Researcher: The target is a lipoyl-binding domain-containing protein from unclassified Candidatus Bipolaricaulota.

Target sequence: MKERKDILLPDLGEVEEVTVVGWLKRVGDLVAEGDDLVEVETEKTTFVVPAPASGRIERIAVEKGDKVRIGGLLGEIAID

Starting nanobody, numbered sequentially along the chain: QVQLVESGGGLVQAGGSLRLSCAASGFTHKFRILAWYRQAPGKEREWVAAIIVQTDEIKYADSVKGRFTISRDNAKNTVYLQMNSLKPEDTAVYYCYVFSVGQYWGQGTQVTVSA

Modelled complex:
């Protein structure tokens, strides 16, 4: 019985795409719901994506400099 | 339980005004994005206006700039959309959107603008 929660880029409004600034966590880190995980940026602002659930970072799908569209996968959390 | 409840929709003549409200309750994490979207019959949902809470940046779709104003009242956990100079093309169901640790949508409120 193993559950997983995707870390997705939320809808930011008119913006269709962001650039990854950097991760604040690493694969294997334990996180609590709401913890800051990854910073992204647009031309005008930055935004920090939080953990959607408590668990362990199982996968980081994007790196600094990568472009990500709204709804795109940023990573995965394993939930025990 | 997280709830978003929109109100203030209705029927109005072109050139008129409406003020939409969205009361948020049950959130245990800070708000990160507050927004309004709308969906007209047979069309995809489209973004209308947003507040990026971290930076207080306010953004509007080109189709509503100068006519609509998004605002909030932190004491009441309420988001507003003041809609002025309404046009028939503004007819849609308007949805409140909140992002905190997840994406949350209200039930929608109908706005109908008659010619």
């Amino acid at each position: 019985m193993k559950e997983r929660k995707d870390i997705l880029l939320p809808d930011l409004g008119e913006v269709e795409e962001v650039t990854v600034v950097g991760w604040l966590k690493r694969v294997g880190d334990l996180v609590a719901e709401g913890d800051d995980l990854v910073e992204v940026e647009t031309e005008k602002t930055t935004f920090v994506v939080p953990a959607p659930a408590s668990g362990r970072i199982e996968r980081i799908a994007v790196e600094k400099g990568d472009k990500v569209r709204i709804g795109g996968l940023l990573g995965e959390i394993a939930i025990d | 339980q997280v709830q978003l409840v929109e109100s203030g929709g209705g029927l109005v003549q072109a050139g008129g005004s409406l003020r939409l409200s969205c009361a948020a309750s049950g959130f245990t994490h800070k708000f990160r994005i507050l927004a309004w979207y709308r969906q007209a019959p047979g069309k995809e949902r489209e973004w209308v206006a947003a507040i990026i809470v971290q930076t207080d940046e306010i953004k509007y779709a080109d189709s509503v700039k100068g006519r609509f104003t998004i605002s909030r009242d932190n004491a009441k956990n309420t988001v507003y959309l003041q809609m002025n100079s309404l046009k028939p093309e503004d007819t849609a169901v308007y949805y409140c959107y909140v992002f905190s640790v997840g994406q949350y949508w209200g039930q929608g409120t109908q706005v109908t603008v008659s010619a």

Modeller: All structures and binding outcomes here are computational predictions, not measurements.

Researcher: V101, in the binder's CDR3 loop, rests against the target's E33. Does predicted binding survive V101I intact?

Modeller: No, it weakens sharply, and the variant has no reliable placement on the target. Isoleucine keeps valine's branching and adds just one carbon, which suggests there is very little spare room here.

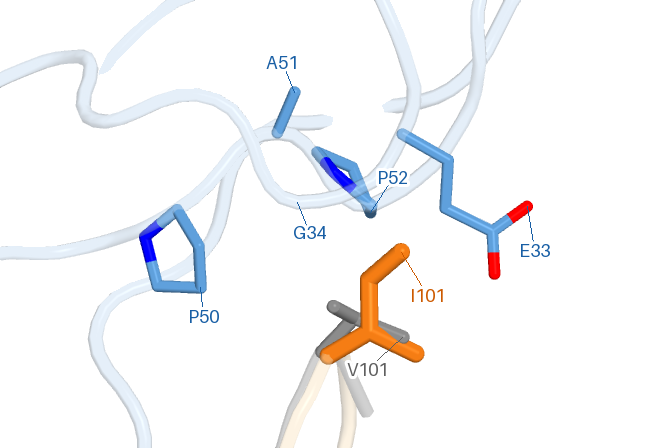
V101I overlaid on the earlier pose near target E33 and P50, with the old side chain gray, the new one orange and target residues blue. Each close-up shows one of several predicted models, with close polar atoms joined by dashes; the text counts only contacts that most of the models share.

Researcher: V101P puts proline in place of that valine beside target E33. Characterise the binding outcome.

Modeller: Greatly impaired binding is predicted, with no dependable picture of the complex. Proline is compact, but it restricts the backbone and removes an amide hydrogen, so it may distort CDR3.

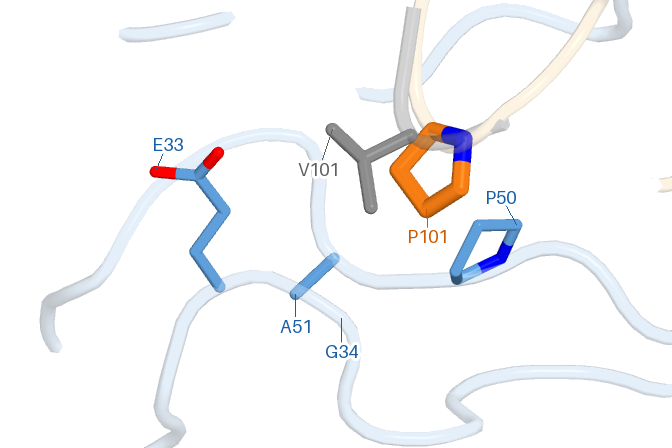
V101P superimposed on the earlier pose, beside target E33, G34, P50 and A51.

Researcher: The binder's E57, in CDR2, grazes target K44 and T45, while F99, in CDR3, lies against target P10, F47 and P50. Any binding penalty from E57T+F99M?

Modeller: Yes, a heavy predicted penalty, and the binding orientation becomes uncertain. Flexible methionine may be a poor substitute for a flat ring among two prolines and a phenylalanine, but the swaps come together, so neither can take the blame alone.

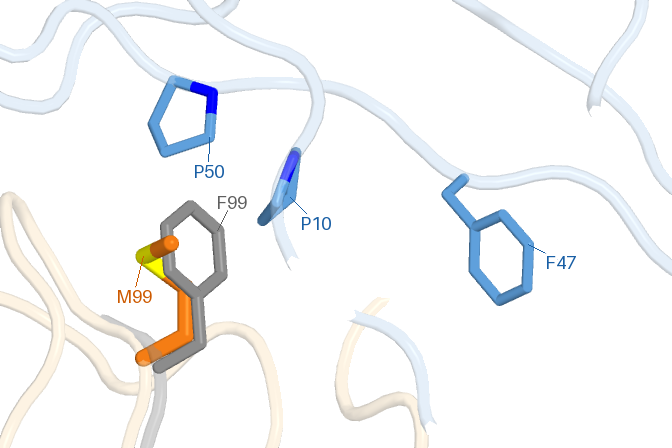
The F99M swap with target P10, F47 and P50.

Researcher: How would you describe the impact of V101Y, which replaces the valine touching target E33 with an aromatic residue?

Modeller: Strongly negative, most likely, as the prediction settles on no convincing complex. Tyrosine's hydroxyl could in principle bond to a glutamate, but it sits at the end of a large ring that probably doesn't fit here.

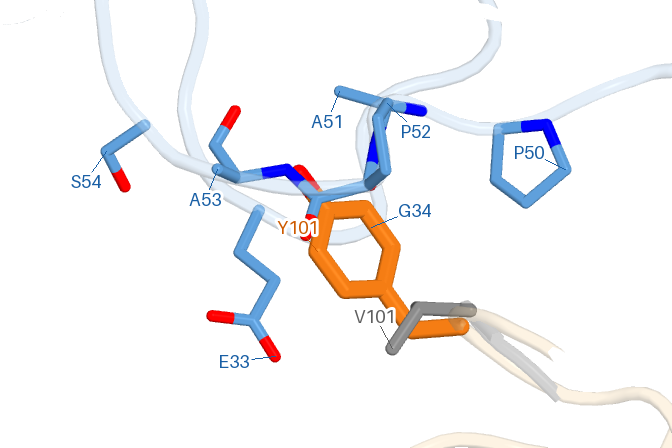
V101Y overlaid on the earlier pose, with target E33, G34 and P50 through S54.

Researcher: V101L offers target E33 a leucine in place of the valine. Up, down, or flat: how does it affect binding?

Modeller: Far down in the prediction, with no trustworthy contacts to inspect. Leucine is longer and branches farther from the backbone, so being hydrophobic is apparently not enough. The starting sequence remains the working design.

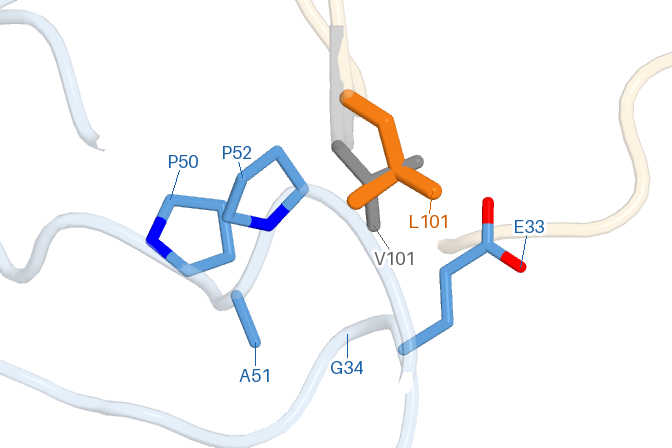
V101L beside target E33, G34 and P50 through P52.

Researcher: The binder's Y97, in CDR3, leans on target D11 and hydrogen-bonds to its backbone. Does binding survive Y97N intact?

Modeller: No, it is predicted to weaken greatly. N97 makes no lasting contact with the target. The binder's Y37 also stops packing against D11, and its Q103 loses both target P10 and a hydrogen bond to the D11 backbone. The tyrosine's bulk may support this whole cluster in a way short asparagine cannot.

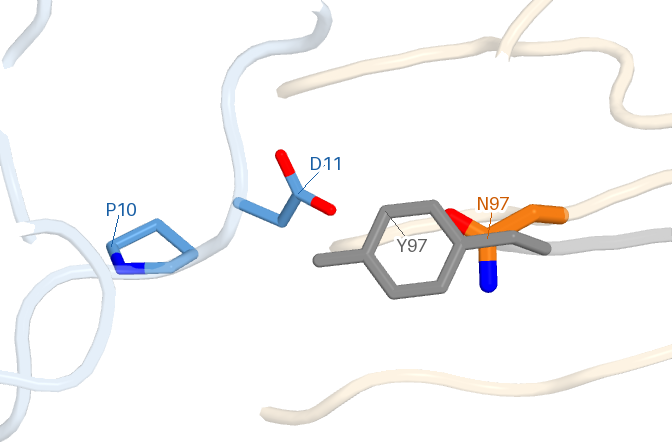
Y97N with target P10 and D11.

Researcher: F99L changes only the binder ring that meets target P10, F47 and P50. Characterise the outcome.

Modeller: Severely impaired binding is expected, and the nanobody cannot be placed with confidence. Proline rings and aromatic side chains both stack well against an aromatic face, which leucine lacks. That may be what this patch needs.

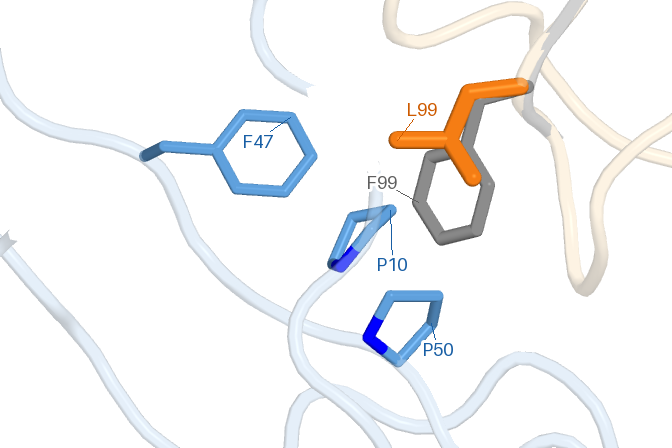
F99L laid over the earlier pose, among target P10, F47 and P50.

Researcher: In the binder's CDR1, R32 forms a salt bridge with target D36, hydrogen-bonds to the G34 backbone and lies along F47 and P50. Any binding penalty from R32I?

Modeller: Yes, a clear computed penalty. I32 keeps only the P50 contact. The binder's K30 picks up a salt bridge to D36, but its I33 loses target L12 and its F99 loses target F47. Arginine seems to do two jobs, packing with its long stem and bonding with its charged tip, and K30 apparently cannot make up for it.

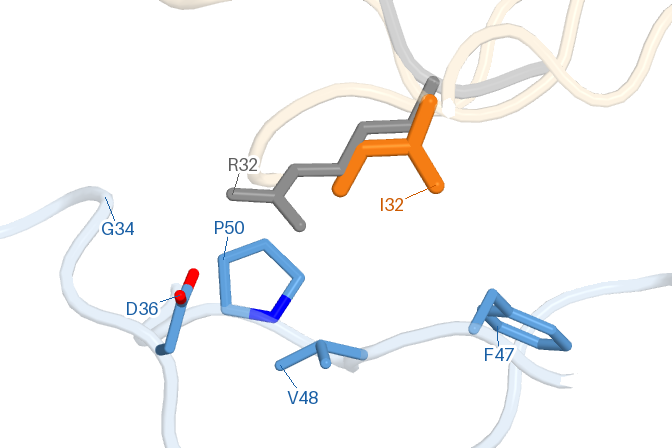
R32I with target G34, D36, F47, V48 and P50.

Researcher: Next door in CDR1, I33 nestles against target L12 and F47. How would you describe the impact of I33W on binding?

Modeller: Negligible, most likely, going by the prediction. W33 touches the same residues, while binder Y37 gains a hydrogen bond to the target's G13 backbone and binder I52 meets target T45. There seems to be room for a larger hydrophobic group, but the added contacts bring no clear benefit, so I33 stays.

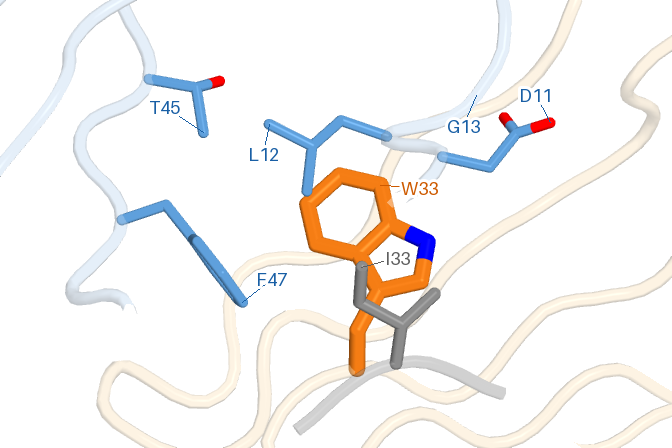
I33W among target D11, L12, G13, T45 and F47.

Researcher: The binder's Q103, in CDR3, touches target P10 and hydrogen-bonds to the D11 backbone. Is binding up, down, or flat with Q103F?

Modeller: Steeply down, as modelled, and no reliable arrangement of the pair emerges. A rigid, bulky hydrophobic ring may be hard to accommodate at this polar spot beside D11.

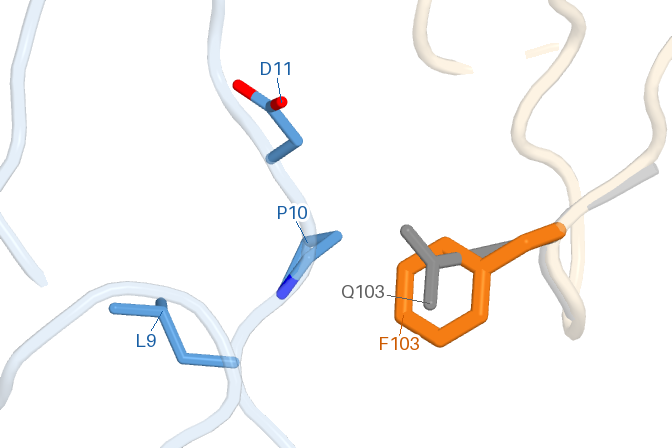
Q103F near target L9, P10 and D11.

Researcher: F99V puts a small branched residue where the binder's phenylalanine meets target P10, F47 and P50. Does binding survive intact?

Modeller: No, predicted binding is much weaker, and the complex is poorly defined. Valine is probably too short to span the patch and, like leucine, has no ring to offer.

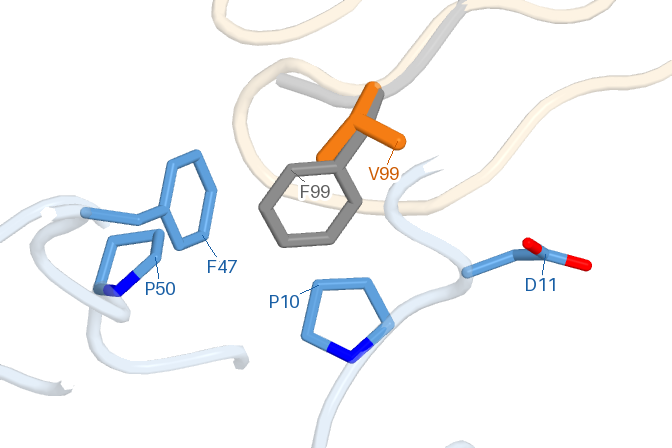
F99V superimposed on the earlier pose, with target P10, D11, F47 and P50.

Researcher: Y97K replaces the tyrosine that rests on target D11 and bonds to its backbone with a positively charged residue. Characterise the binding outcome.

Modeller: Badly impaired binding is predicted, with no credible placement to show a salt bridge. Together with Y97N, this suggests that the ring's shape matters, and that an opposite charge near D11 is no substitute.

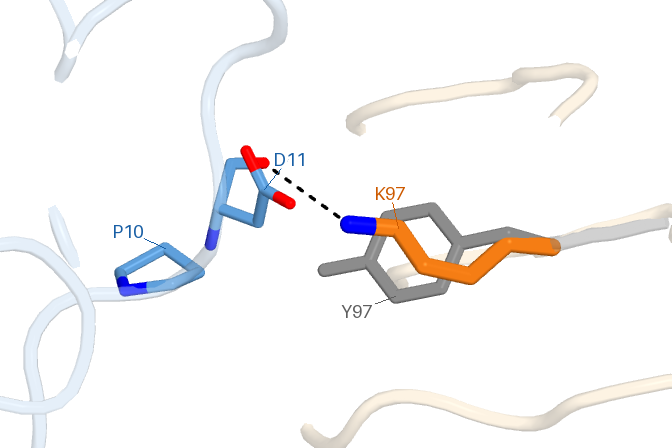
Y97K beside target P10 and D11.

Researcher: The binder's S100, in CDR3, only brushes target P50. Any binding penalty from S100N?

Modeller: None predicted, and no bonus either. N100 is just as marginal to P50, so this side chain probably contributes little to the interface. The working design is still the starting sequence.

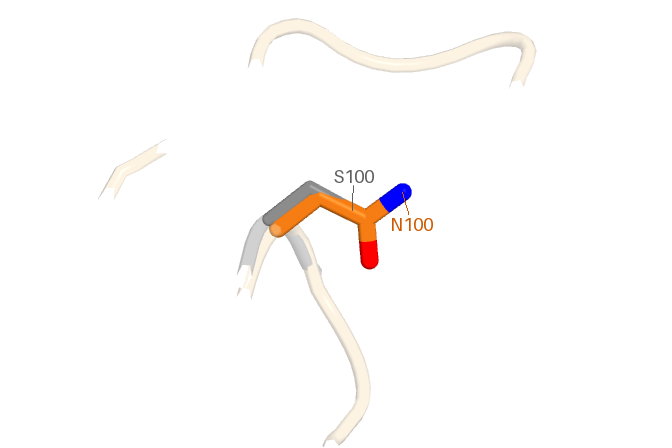
S100N, with no target residue close enough to be drawn.

Researcher: How would you describe the impact of V101H, which trades the valine against target E33 for a possible hydrogen-bond partner?

Modeller: Very negative, most likely, and the predicted complex is too uncertain to read. Histidine can bond to glutamate, but like isoleucine, leucine and tyrosine it is larger than valine, which again points to limited space.

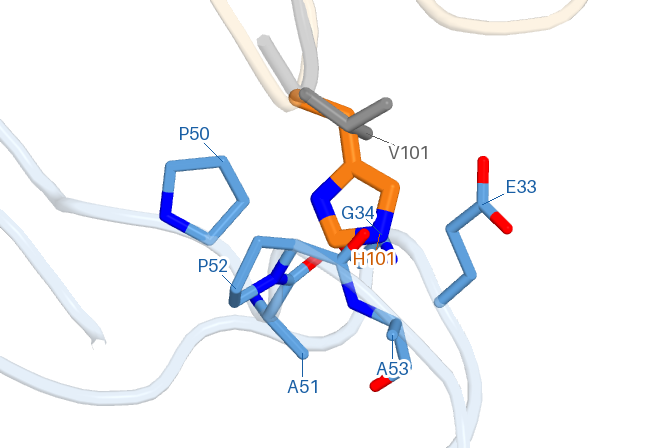
V101H overlaid on the earlier pose, near target E33, G34 and P50 through A53.

Researcher: The binder's T55, in CDR2, skims target T45 and T46, and its F99 sits on target P10, F47 and P50. Up, down, or flat: how does T55V+F99Y affect binding?

Modeller: Up, by the prediction, and this becomes the working design. V55 still only skims T45 and T46, and Y99 keeps the same partners. Tyrosine preserves the aromatic face that methionine, leucine and valine lack, which plausibly explains why it fits. The contacts don't explain the gain, though, and neither swap can be credited alone.

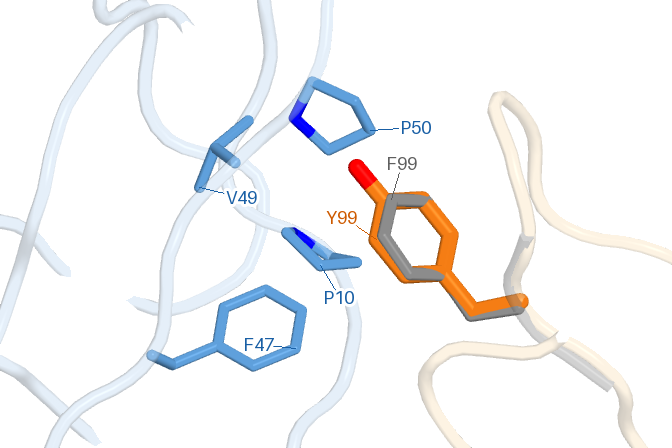
The F99Y swap with target P10, F47, V49 and P50.

Researcher: On that background, Q103E puts an acid in place of the glutamine that touches target P10 and bonds to the D11 backbone. Does binding survive intact?

Modeller: Yes, and it is predicted to improve, so E103 joins the working design. It has no persistent target contact, while binder I33 now reaches P10. The binder's Y97 loses its hydrogen bond to the D11 backbone, and its Q54 loses target F47 and a bond to the V48 backbone. These changes don't readily account for the gain. They do suggest that Q103F suffers from the added ring more than from losing glutamine's contacts.

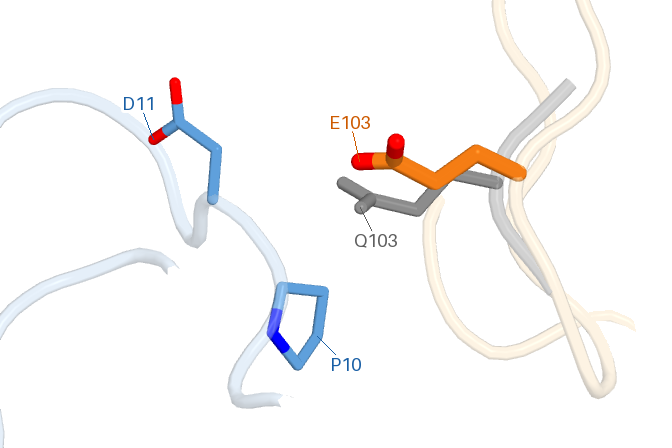
Q103E with target P10 and D11.

Researcher: With those swaps in place, V101T exchanges one methyl of the valine against target E33 for a hydroxyl. Characterise the binding outcome.

Modeller: Improved binding is predicted, and the swap is kept. T101 still rests against E33 and now hydrogen-bonds to it, while binder H29 gives up its own hydrogen bond to that residue. Threonine has nearly valine's size and shape, so it probably supplies a polar partner without the crowding of larger residues or the backbone constraint of proline.

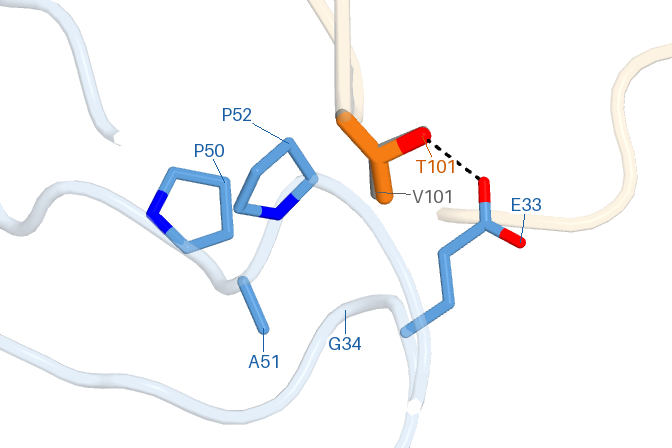
V101T beside target E33, G34 and P50 through P52.

Researcher: Which design is best overall?

Modeller: The one carrying T55V+F99Y+V101T+Q103E. Its predicted binding is far better than the starting design's, and its interface is modelled with confidence.

Final sequence: QVQLVESGGGLVQAGGSLRLSCAASGFTHKFRILAWYRQAPGKEREWVAAIIVQVDEIKYADSVKGRFTISRDNAKNTVYLQMNSLKPEDTAVYYCYVYSTGEYWGQGTQVTVSA

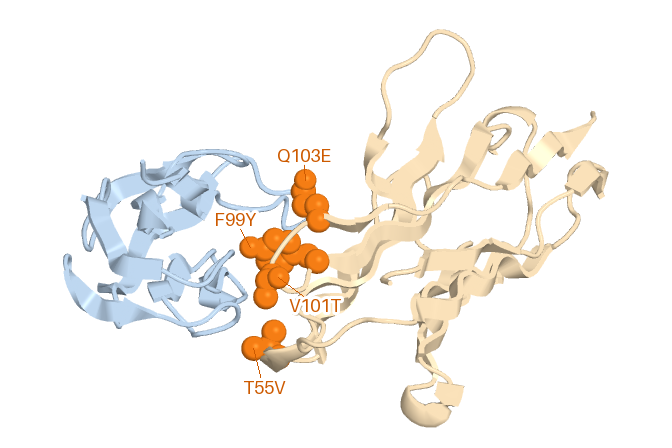
The whole final complex, with the target pale blue, the binder pale orange and the side chains that differ from the start as orange spheres.

Researcher: What does this target want from a binder?

Modeller: The predictions favor covering the target's P10, F47 and P50 with an aromatic ring at binder position 99, helped by a hydrophobic residue at 33, where isoleucine and tryptophan fare alike. They favor arginine at 32, which lies on the same patch while pairing with target D36 and bonding to the G34 and V48 backbones. At 101 they prefer a small, branched side chain, with threonine the best of those tried, meeting target E33 alongside binder H29.

Around that core, the modelled binder's Y37 bonds to target D11, W47 lies against G13 and E14, I52 touches L12, E57 bonds to T45, and K59 bonds to the L12 and G13 backbones. None of these binder residues is swapped on its own, so their importance is less certain. The same goes for binder D62, whose negative charge sits near target E14.

The predictions also favor keeping tyrosine at 97 and placing glutamate at 103, although neither is among the final design's main contacts. They argue against larger residues or proline at 101, non-aromatic residues at 99, asparagine or lysine at 97, phenylalanine at 103, and trading the arginine at 32 for a short hydrophobic side chain.